# Tuning a nanobody against a DUF1987 domain protein

The target is a DUF1987 domain-containing protein from Bacteroidota.

Target sequence: MKDLVLLTSPETPYFPEIRCYYNSAECRIMGESYMEDARKFYNPITEWIQQMLESEGKIKLSVRLIYFNTSTSRTLLQMLKMLALYRQKGANIQIEWSYPAEDPDLKNDIEDLCQEAGIDAHLIPM

Starting nanobody, numbered sequentially along the chain: QVQLVESGGGLVQAGGSLRLSCAASGSTSDIQLMGWYRQAPGKQRELVAAIVLPEYTLYADSVKGRFTLSRDNAKNTVYLQMNSLKPEDTAVYYCNVQADKAYWGQGTQVTVSS

Co-folded model of the target and the binder:
Amino acid sequence: MKDLVLLTSPETPYFPEIRCYYNSAECRIMGESYMEDARKFYNPITEWIQQMLESEGKIKLSVRLIYFNTSTSRTLLQMLKMLALYRQKGANIQIEWSYPAEDPDLKNDIEDLCQEAGIDAHLIPM
Amino acid sequence: QVQLVESGGGLVQAGGSLRLSCAASGSTSDIQLMGWYRQAPGKQRELVAAIVLPEYTLYADSVKGRFTLSRDNAKNTVYLQMNSLKPEDTAVYYCNVQADKAYWGQGTQVTVSS
């Protein structure tokens, strides 16, 4: 199972940066998520996380999206629901979700997603 | 390591078409993105089109509807079909492949005369 790394730069501000590492069982999603079809973008990340859970029974997911659109919200909800099912089966799942400290509306949106999915995340103000 | 071979540039009249190709070889199993950037003299390099594997494709607004990015079934070659070319499309076009790091072709000149 190989790492999944999608880097971004000022020249490529079109999608969030992705860093998923097999040896540390960690996946990071960082930046802003404006994609019109977020599902197509995130499907390989969701599949990577599912494979990590099937093979090693653990994952640390770190999310630092200072903005995400409705398409991303729907996609993240499905990812969280998948994580909730694996946790019910005994997987060791850690979710850290960073948000700008001055943006309580975004914090509330994140909490709503986690509640709907049935899984807790550690919310970290930045 | 990834090696890139670009081809297909040249001189064309406005309204014409060109097709660029970029073949990747070497350690290709780690490729996450393949695409094209361009740089005109005195301007910053800009995205033209890219595919985030396996299926998420994006285009710069200035080329939507005129340019089409496609990938060979072997998944190591991308093509940029450039139709309805305009003088402002004149630039050096660079293949870009992202795997463990970003790889860039040496560039191919596209010149669109009025």
């Amino acid at each position: 199972m190989k790492d999944l790394v999608l880097l971004t730069s000022p020249e490529t501000p079109y999608f969030p940066e992705i860093r998923c590492y097999y040896n540390s069982a960690e996946c990071r999603i960082m930046g802003e998520s404006y994609m019109e079809d977020a599902r197509k973008f995130y499907n390989p990340i969701t599949e990577w996380i599912q494979q990590m859970l099937e093979s090693e029974g653990k994952i640390k997911l770190s999310v630092r999206l200072i903005y995400f659109n409705t398409s991303t919200s729907r996609t993240l909800l499905q990812m969280l629901k998948m994580l909730a099912l694996y946790r019910q089966k005994g997987a060791n799942i850690q979710i850290e979700w960073s948000y700008p400290a001055e943006d309580p509306d975004l914090k509330n949106d994140i909490e709503d997603l986690c509640q709907e999915a049935g899984i807790d995340a550690h919310l970290i103000p930045m | 390591q990834v090696q890139l071979v670009e081809s297909g540039g040249g001189l064309v009249q406005a309204g014409g078409s060109l097709r660029l190709s970029c073949a990747a070889s070497g350690s290709t199993s780690d490729i996450q993105l393949m695409g094209w950037y361009r740089q005109a003299p005195g301007k910053q390099r800009e995205l033209v089109a890219a595919i985030v594997l396996p299926e998420y494709t994006l285009y710069a607004d200035s080329v939507k509807g005129r340019f089409t990015l496609s990938r060979d079934n072997a998944k190591n070659t991308v093509y940029l079909q450039m139709n309805s070319l305009k003088p402002e499309d004149t630039a050096v076009y660079y293949c870009n492949v992202q795997a463990d790091k970003a790889y860039w072709g040496q560039g191919t000149q596209v010149t669109v005369s009025s």

Every structure and outcome here is a computed prediction, with no binding measurements behind it.

## 1. Tyr56Ser and Leu58Asp

Problem: In which direction do Tyr56Ser and Leu58Asp push predicted binding?

Solution: Sharply downward. In the starting design, our first template, these CDR2 residues cover a largely nonpolar patch: Tyr56 lies against the target's Met35, Lys40 and Phe41, and Leu58 against its Tyr14. The variant has no reliable pose, probably because a small serine and a charged aspartate cover that surface poorly.

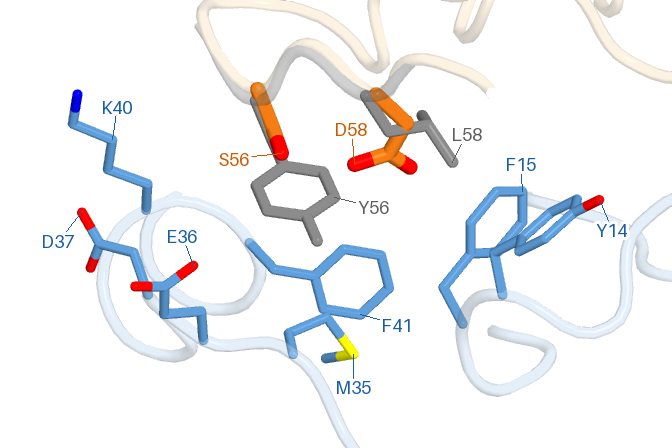
Tyr56Ser and Leu58Asp overlaid on the template's pose, with old side chains gray, new ones orange, and target residues including Tyr14, Met35 and Phe41 blue. Each close-up shows one of several predicted models, with close polar atoms joined by dashes; only those that persist from model to model count as bonds in the text.

## 2. Asp30Asn and Pro54Gln

Problem: Do Asp30Asn and Pro54Gln help or harm modelled binding?

Solution: They help greatly, and this variant becomes the template. Residue 30 in CDR1 only grazes the target's Lys2 either way, and Gln54 in CDR2 gives up proline's contact with the target's Pro44. The gains lie elsewhere: binder Leu53 now meets the target's Leu4 and Leu6, and framework Tyr37 its Glu11. Removing proline may let CDR2 settle better, though the two mutations are not separated.

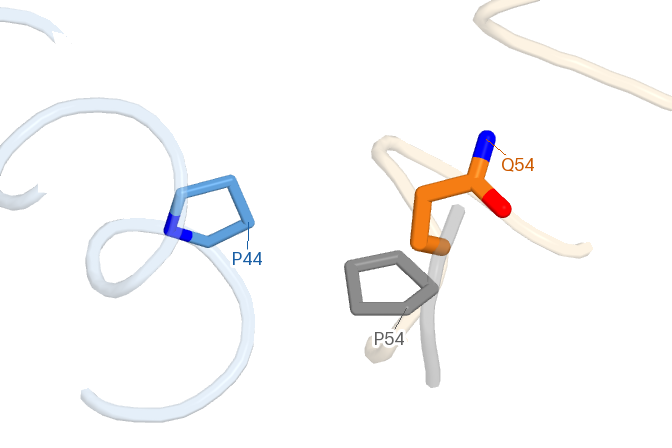
Pro54Gln shown with the target's Pro44.

## 3. Gln32Asn and Ala99Val

Problem: What is the call on Gln32Asn and Ala99Val: keep, cut or indifferent?

Solution: Keep; predicted binding improves, and both join the template. Gln32 in CDR1 only brushes the target's Val5 and Leu6, whereas the shorter Asn32 hydrogen-bonds to the Val5 backbone, a plausible fit for an amide beside a strand. Val99 in CDR3 lightly touches Val5, where alanine had no steady partner. Framework Leu47 also gains a backbone hydrogen bond to the target's Tyr14, while binder Ser29 loses its backbone bond to Lys2.

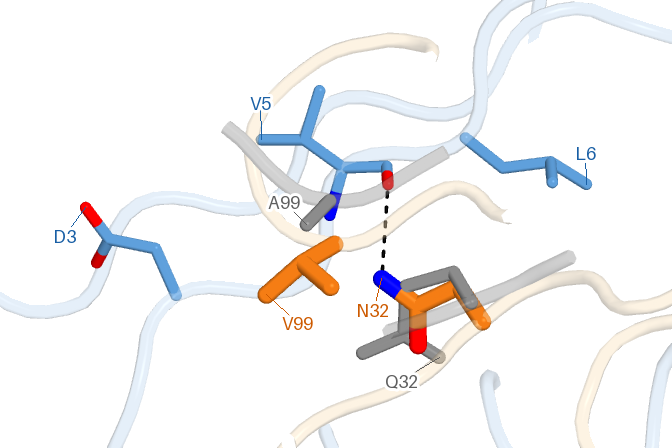
Gln32Asn and Ala99Val with the target's Asp3, Val5 and Leu6.

## 4. Val52Ile and Glu55Thr

Problem: Which way do Val52Ile and Glu55Thr move computed binding?

Solution: Downward, so the template stays. In CDR2, Ile52 touches the same target residues as valine: Leu6, Phe15 and Phe41. Thr55 removes a like charge near the target's Glu47 and trades a hydrogen bond to Asn43 for one to the Lys40 backbone. However, binder Leu53 leaves the target's Phe41 and Leu47 loses its bond to Tyr14, which may outweigh the electrostatic relief.

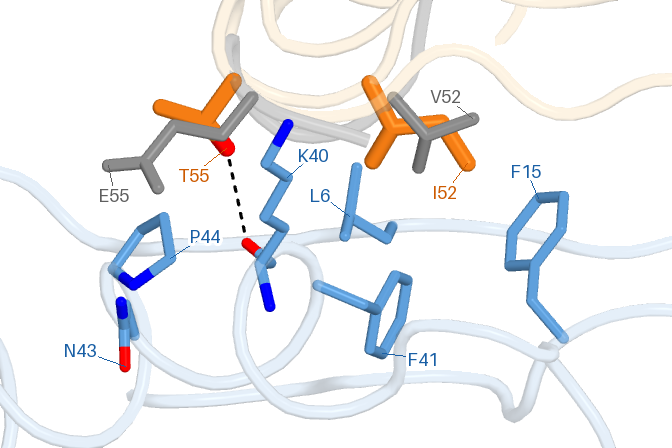
Val52Ile and Glu55Thr with the target's Phe15, Lys40, Phe41 and Asn43.

## 5. Ser29Glu and Leu58Tyr

Problem: Put plainly, do Ser29Glu and Leu58Tyr help or harm predicted binding?

Solution: Neither, really, and the template stays. Ser29 in CDR1 hydrogen-bonds to the target's Lys2, but glutamate finds no lasting partner despite its complementary charge. Tyr58 rests on the target's Pro13 instead of Tyr14 and Phe15, while binder Leu47 shifts from Tyr14 to Phe15. The exchanges may roughly cancel.

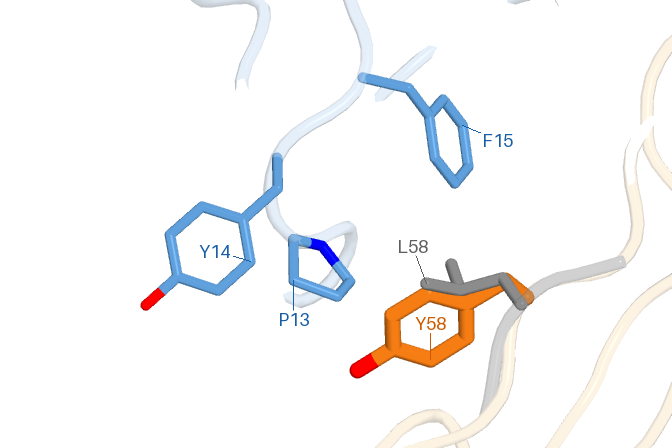
Leu58Tyr with the target's Pro13, Tyr14 and Phe15.

## 6. Leu33Tyr and Tyr56Arg

Problem: Should we keep Leu33Tyr and Tyr56Arg, cut them, or shrug?

Solution: Cut; modelled binding is far worse. Leu33 in CDR1 normally sits on the target's Leu6 and Phe15, where tyrosine adds bulk and a hydroxyl. Arg56 replaces the ring beside the target's Met35 and Phe41 with a positive charge near its Lys40. Either could explain why no dependable pose emerges.

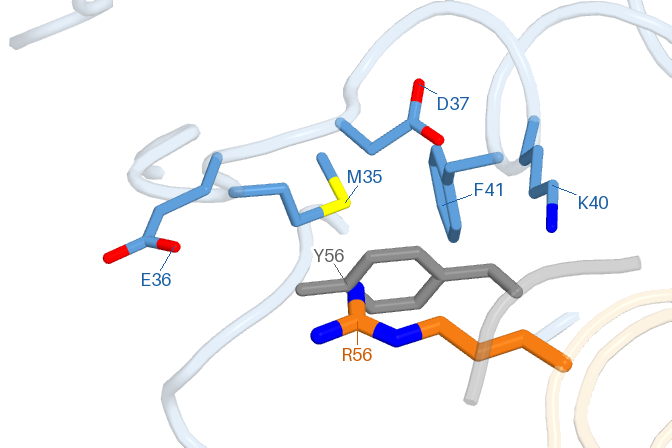
Tyr56Arg with the target's Met35, Lys40 and Phe41.

## 7. Val52Ile and Glu55Ser

Problem: Where do Val52Ile and Glu55Ser send predicted binding?

Solution: Downward, leaving the template unchanged. Ile52 retains valine's partners, and Ser55 bonds to the target's Lys40 backbone instead of Asn43. As in variant 4, the binder's Leu53 loses the target's Phe41 and its Leu47 loses the bond to Tyr14. The shared isoleucine is a suspect, but both variants also remove the acid at 55.

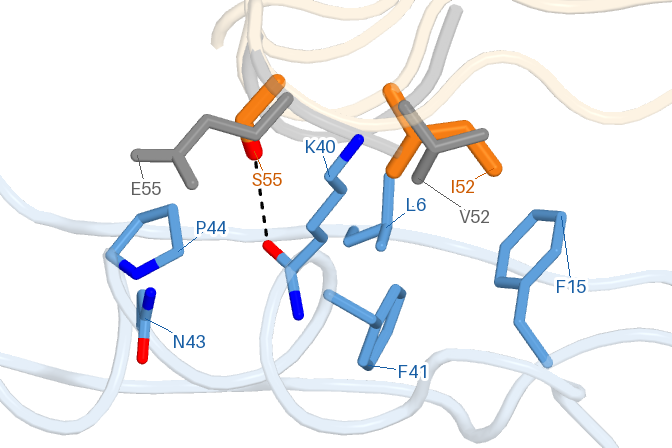
Val52Ile and Glu55Ser with the target's Phe15, Lys40, Phe41 and Asn43.

## 8. Leu33Ala and Val52Ile

Problem: Do Leu33Ala and Val52Ile help or harm computed binding?

Solution: They harm it badly and are dropped. Ala33 scarcely reaches the target's Leu6 and loses Phe15, probably leaving a gap in the hydrophobic interface. Ile52 holds its usual contacts, but binder Leu53 comes off the target's Leu6 and Phe41, and Tyr56 off its Lys40.

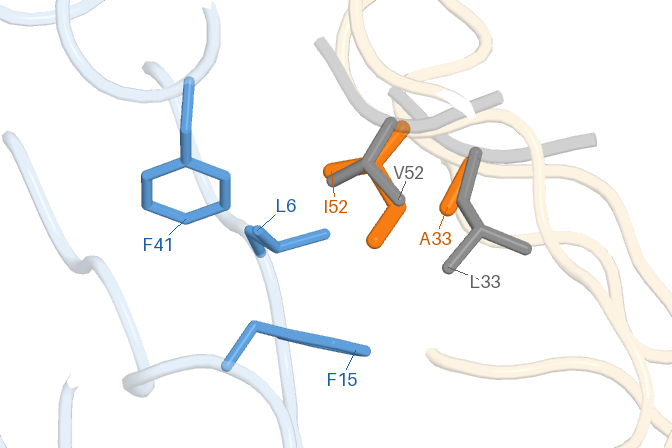
Leu33Ala and Val52Ile with the target's Leu6, Phe15 and Phe41.

## 9. Leu33Phe and Leu53Pro

Problem: Keep, cut or indifferent on Leu33Phe and Leu53Pro?

Solution: Cut; predicted binding falls steeply. Phe33 still meets the target's Leu6 and Phe15, but Pro53 in CDR2 loses leucine's reach to Phe41 and Ile45. The pose shifts, and binder Val52 leaves the target's Phe15 and Phe41. A larger ring at 33 or a stiffer loop at 53 could be responsible.

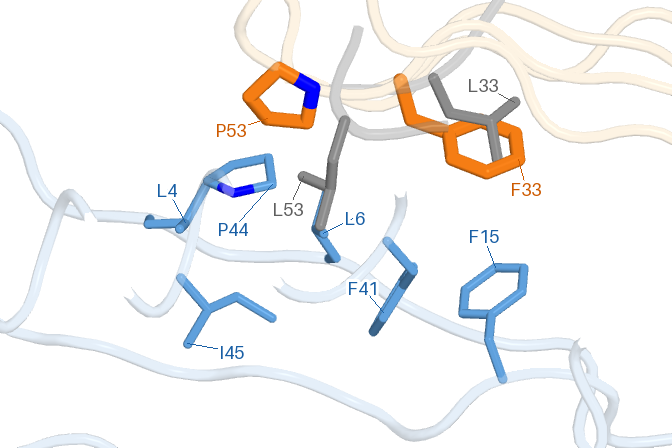
Leu33Phe and Leu53Pro with the target's Leu6, Phe15, Phe41 and Ile45.

## 10. Val52Leu and Glu55Asp

Problem: In which direction do Val52Leu and Glu55Asp push modelled binding?

Solution: Upward, giving a new template. Leu52 lets go of the target's Leu6 but keeps Phe15 and Phe41. The shorter Asp55 stays against the target's Lys40, giving up the Asn43 bond but no longer sitting close to Glu47. Binder Tyr56 gains a hydrogen bond to the target's Glu36 backbone. Less repulsion and a better fit may both contribute.

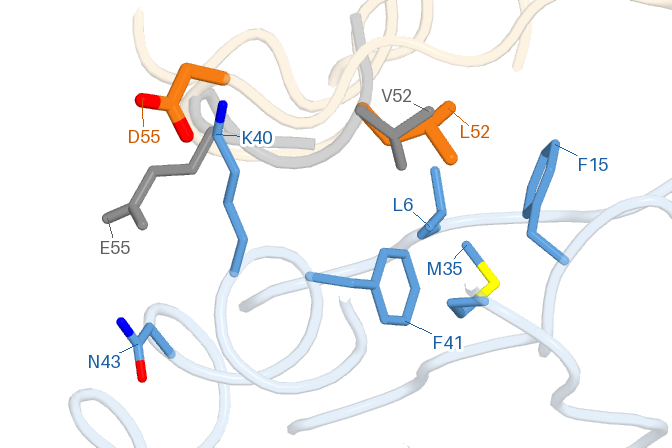
Val52Leu and Glu55Asp with the target's Leu6, Phe15, Lys40 and Phe41.

## 11. Leu33Ile and Leu53Asn

Problem: Are Leu33Ile and Leu53Asn predicted to help or harm binding?

Solution: They harm it severely, so neither is kept. The variant has no trustworthy pose. Leu53 normally spans the target's Leu6, Phe41, Pro44 and Ile45, a greasy surface that likely offers asparagine's amide little. Ile33 stays hydrophobic but branches closer to the backbone, which might also disturb packing on the target's Leu6 and Phe15.

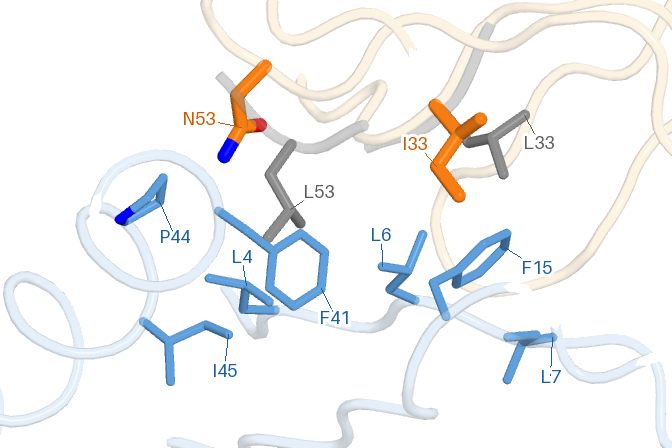
Leu33Ile and Leu53Asn overlaid on the template's pose, with the target's Leu6, Phe15, Phe41 and Ile45.

## 12. Leu53Gly and Val99Ala

Problem: What is the call on Leu53Gly and Val99Ala: keep, cut or indifferent?

Solution: Cut; computed binding is far worse, and no convincing pose appears. Glycine removes the whole side chain that bridges the target's Leu6 strand and Phe41 helix. It is the likelier cause, since Val99 only skims the target's Val5 and earlier templates docked with Ala99.

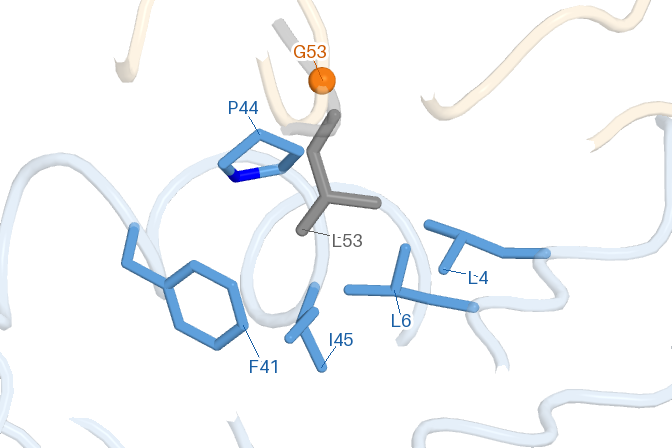
Leu53Gly overlaid on the template's pose, with the target's Leu6, Phe41, Pro44 and Ile45.

## 13. Asn30Ser and Gln54Pro

Problem: Which way do Asn30Ser and Gln54Pro move predicted binding?

Solution: Far downward, and the template stands. Ser30 hydrogen-bonds to the target's Lys2 but loses asparagine's bond to the Asp3 backbone. Pro54 has no steady partner, where glutamine grazed the target's Pro44. Binder Leu33 and Leu53 both lose the target's Leu6, and Leu53 loses Phe41 too. This echoes variant 2 in reverse, though both positions again change together.

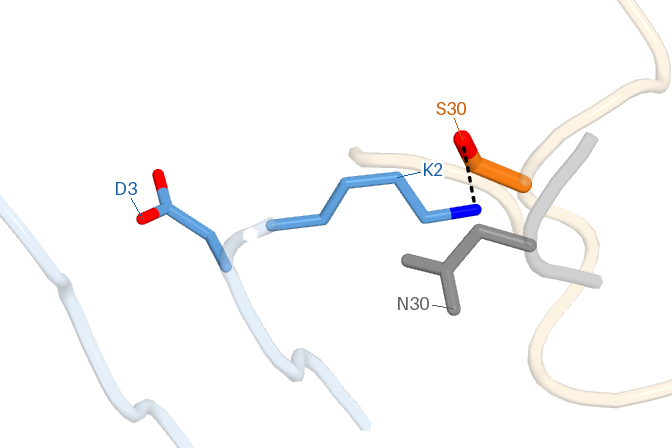
Asn30Ser with the target's Lys2 and Asp3.

## 14. Asn30Gln and Tyr56Asn

Problem: Do Asn30Gln and Tyr56Asn help or harm modelled binding?

Solution: They do major harm and are discarded. The longer Gln30 misses the target's Asp3 backbone and only brushes Lys2. Asn56 keeps the target's Lys40 but loses Met35, Asp37, Phe41 and the Glu36 bond, suggesting that a small amide cannot replace the ring. Binder Leu53 also slips off the target's Leu6, Phe41 and Ile45.

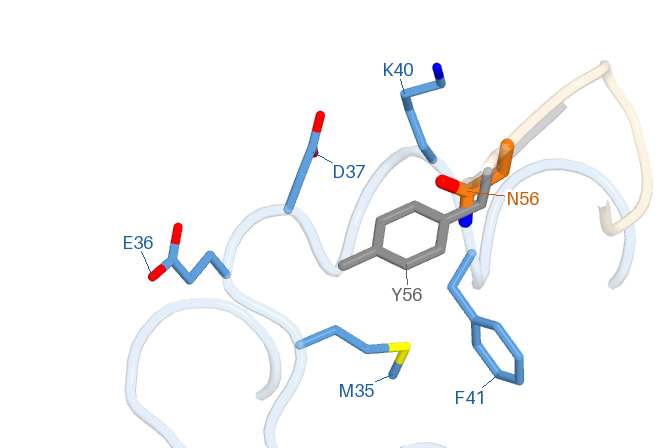
Tyr56Asn with the target's Met35, Glu36, Asp37, Lys40 and Phe41.

## 15. Ser29Thr and Leu52Phe

Problem: Should we keep Ser29Thr and Leu52Phe, cut them, or shrug?

Solution: Cut; predicted binding drops sharply. Thr29 loses only a faint touch on the target's Lys2. Phe52 adds the target's Leu6 to leucine's partners, but neighboring Leu53 loses Leu6, Phe41 and Ile45. The ring seems to gain its contact at that neighbor's expense.

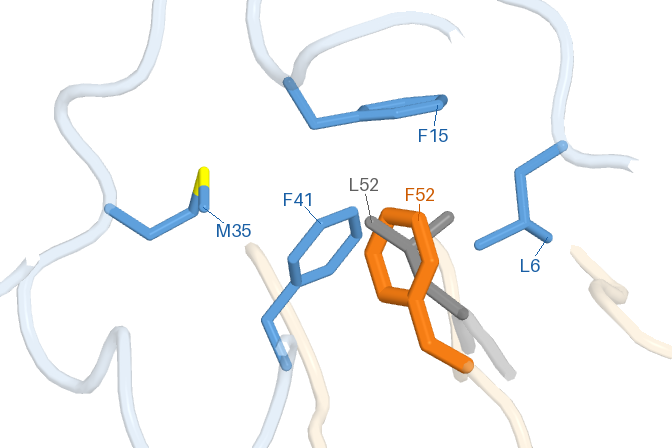
Leu52Phe with the target's Leu6, Phe15, Met35 and Phe41.

## 16. Tyr56Phe and Leu58Phe

Problem: Where do Tyr56Phe and Leu58Phe send computed binding?

Solution: Steeply downward, so the template stays. Phe56 still covers the target's Met35 and Phe41, but lacks the hydroxyl and loses the Glu36 bond along with Asp37 and Lys40. Phe58 meets the target's Tyr14 as leucine does. The contacts point toward the missing hydroxyl, although Phe58 may share the blame.

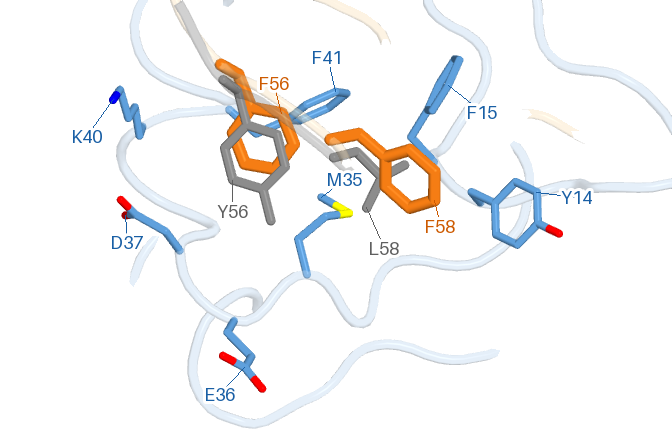
Tyr56Phe and Leu58Phe with the target's Tyr14, Met35, Glu36 and Phe41.

## 17. Asn32Val and Leu58Phe

Problem: Put plainly, do Asn32Val and Leu58Phe help or harm predicted binding?

Solution: They harm it greatly and are left behind. Val32 leans on the target's Leu6, but its nonpolar side chain cannot replace asparagine's hydrogen bond to the Val5 backbone. Phe58 loses steady contact with the target's Tyr14, and binder Tyr56 loses its bond to Glu36. Weakened anchoring in both loops may explain the drop.

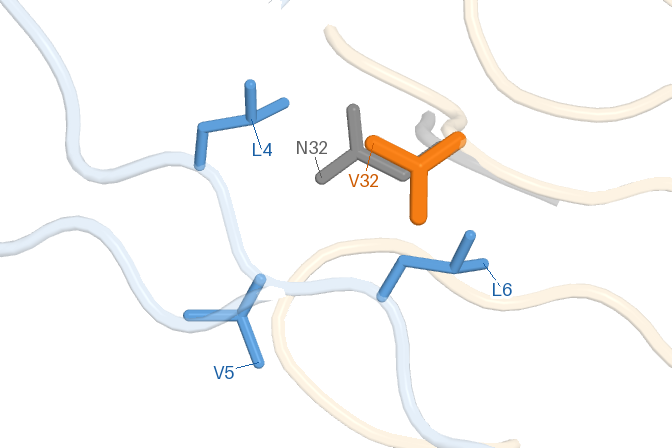
Asn32Val with the target's Leu4, Val5 and Leu6.

## 18. Leu52Trp and Val99Tyr

Problem: Keep, cut or indifferent on Leu52Trp and Val99Tyr?

Solution: Cut; modelled binding is far worse. Trp52 leaves the target's Phe15, reaches Leu4 and Leu6, and hydrogen-bonds to the Phe41 backbone. Tyr99 merely swaps a glancing contact with the target's Val5 for one with Leu7. As with Phe52, binder Leu53 loses Leu6, Phe41 and Ile45, again suggesting crowding.

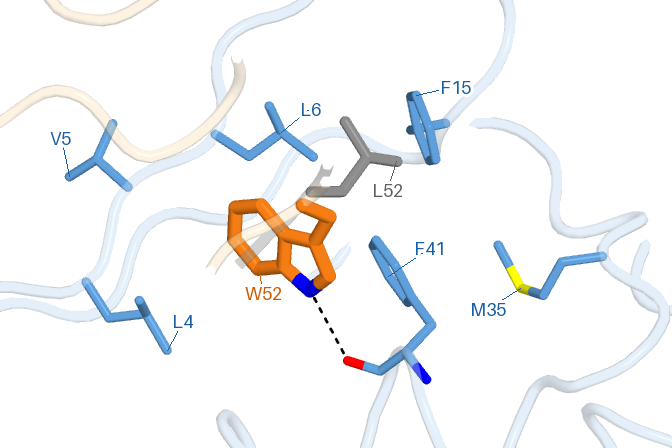
Leu52Trp with the target's Leu4, Leu6, Phe15 and Phe41.

## What this target wants

The best design is variant 10, which carries Asp30Asn, Gln32Asn, Val52Leu, Pro54Gln, Glu55Asp and Ala99Val. It is predicted to bind far better than the start, with a confidently modelled interface.

Final sequence: QVQLVESGGGLVQAGGSLRLSCAASGSTSNINLMGWYRQAPGKQRELVAAILLQDYTLYADSVKGRFTLSRDNAKNTVYLQMNSLKPEDTAVYYCNVQVDKAYWGQGTQVTVSS

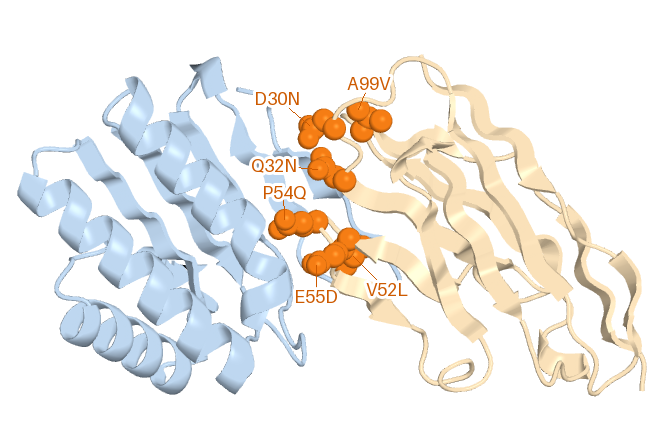
The final complex, with the target pale blue, the binder pale orange, and side chains that differ from the start as orange spheres.

The predictions favor leucines at binder positions 33, 52 and 53, covering the hydrophobic surface formed by the target's Leu6, Phe15, Phe41, Pro44 and Ile45. Binder Leu47 and Leu58 cover the target's Tyr14, while Tyr56 offers both a ring for its Met35 and Phe41 and a hydroxyl for its polar surroundings.

Around that core, they favor amides that meet the target's backbone: Asn30 at Asp3, Asn32 at Val5 and Gln98 at Leu7. At binder position 55, a short acid beside the target's Lys40 and clear of its Glu47 fares best.

They argue against isoleucine or aromatics at 52, proline at 53 or 54, phenylalanine at 58, and replacing Leu33, Leu53 or Tyr56. Because every variant pairs two mutations, these single-position lessons remain inferences. The most consistent warning is that a new contact does not pay off when Leu53 loses its hold on the target's Phe41.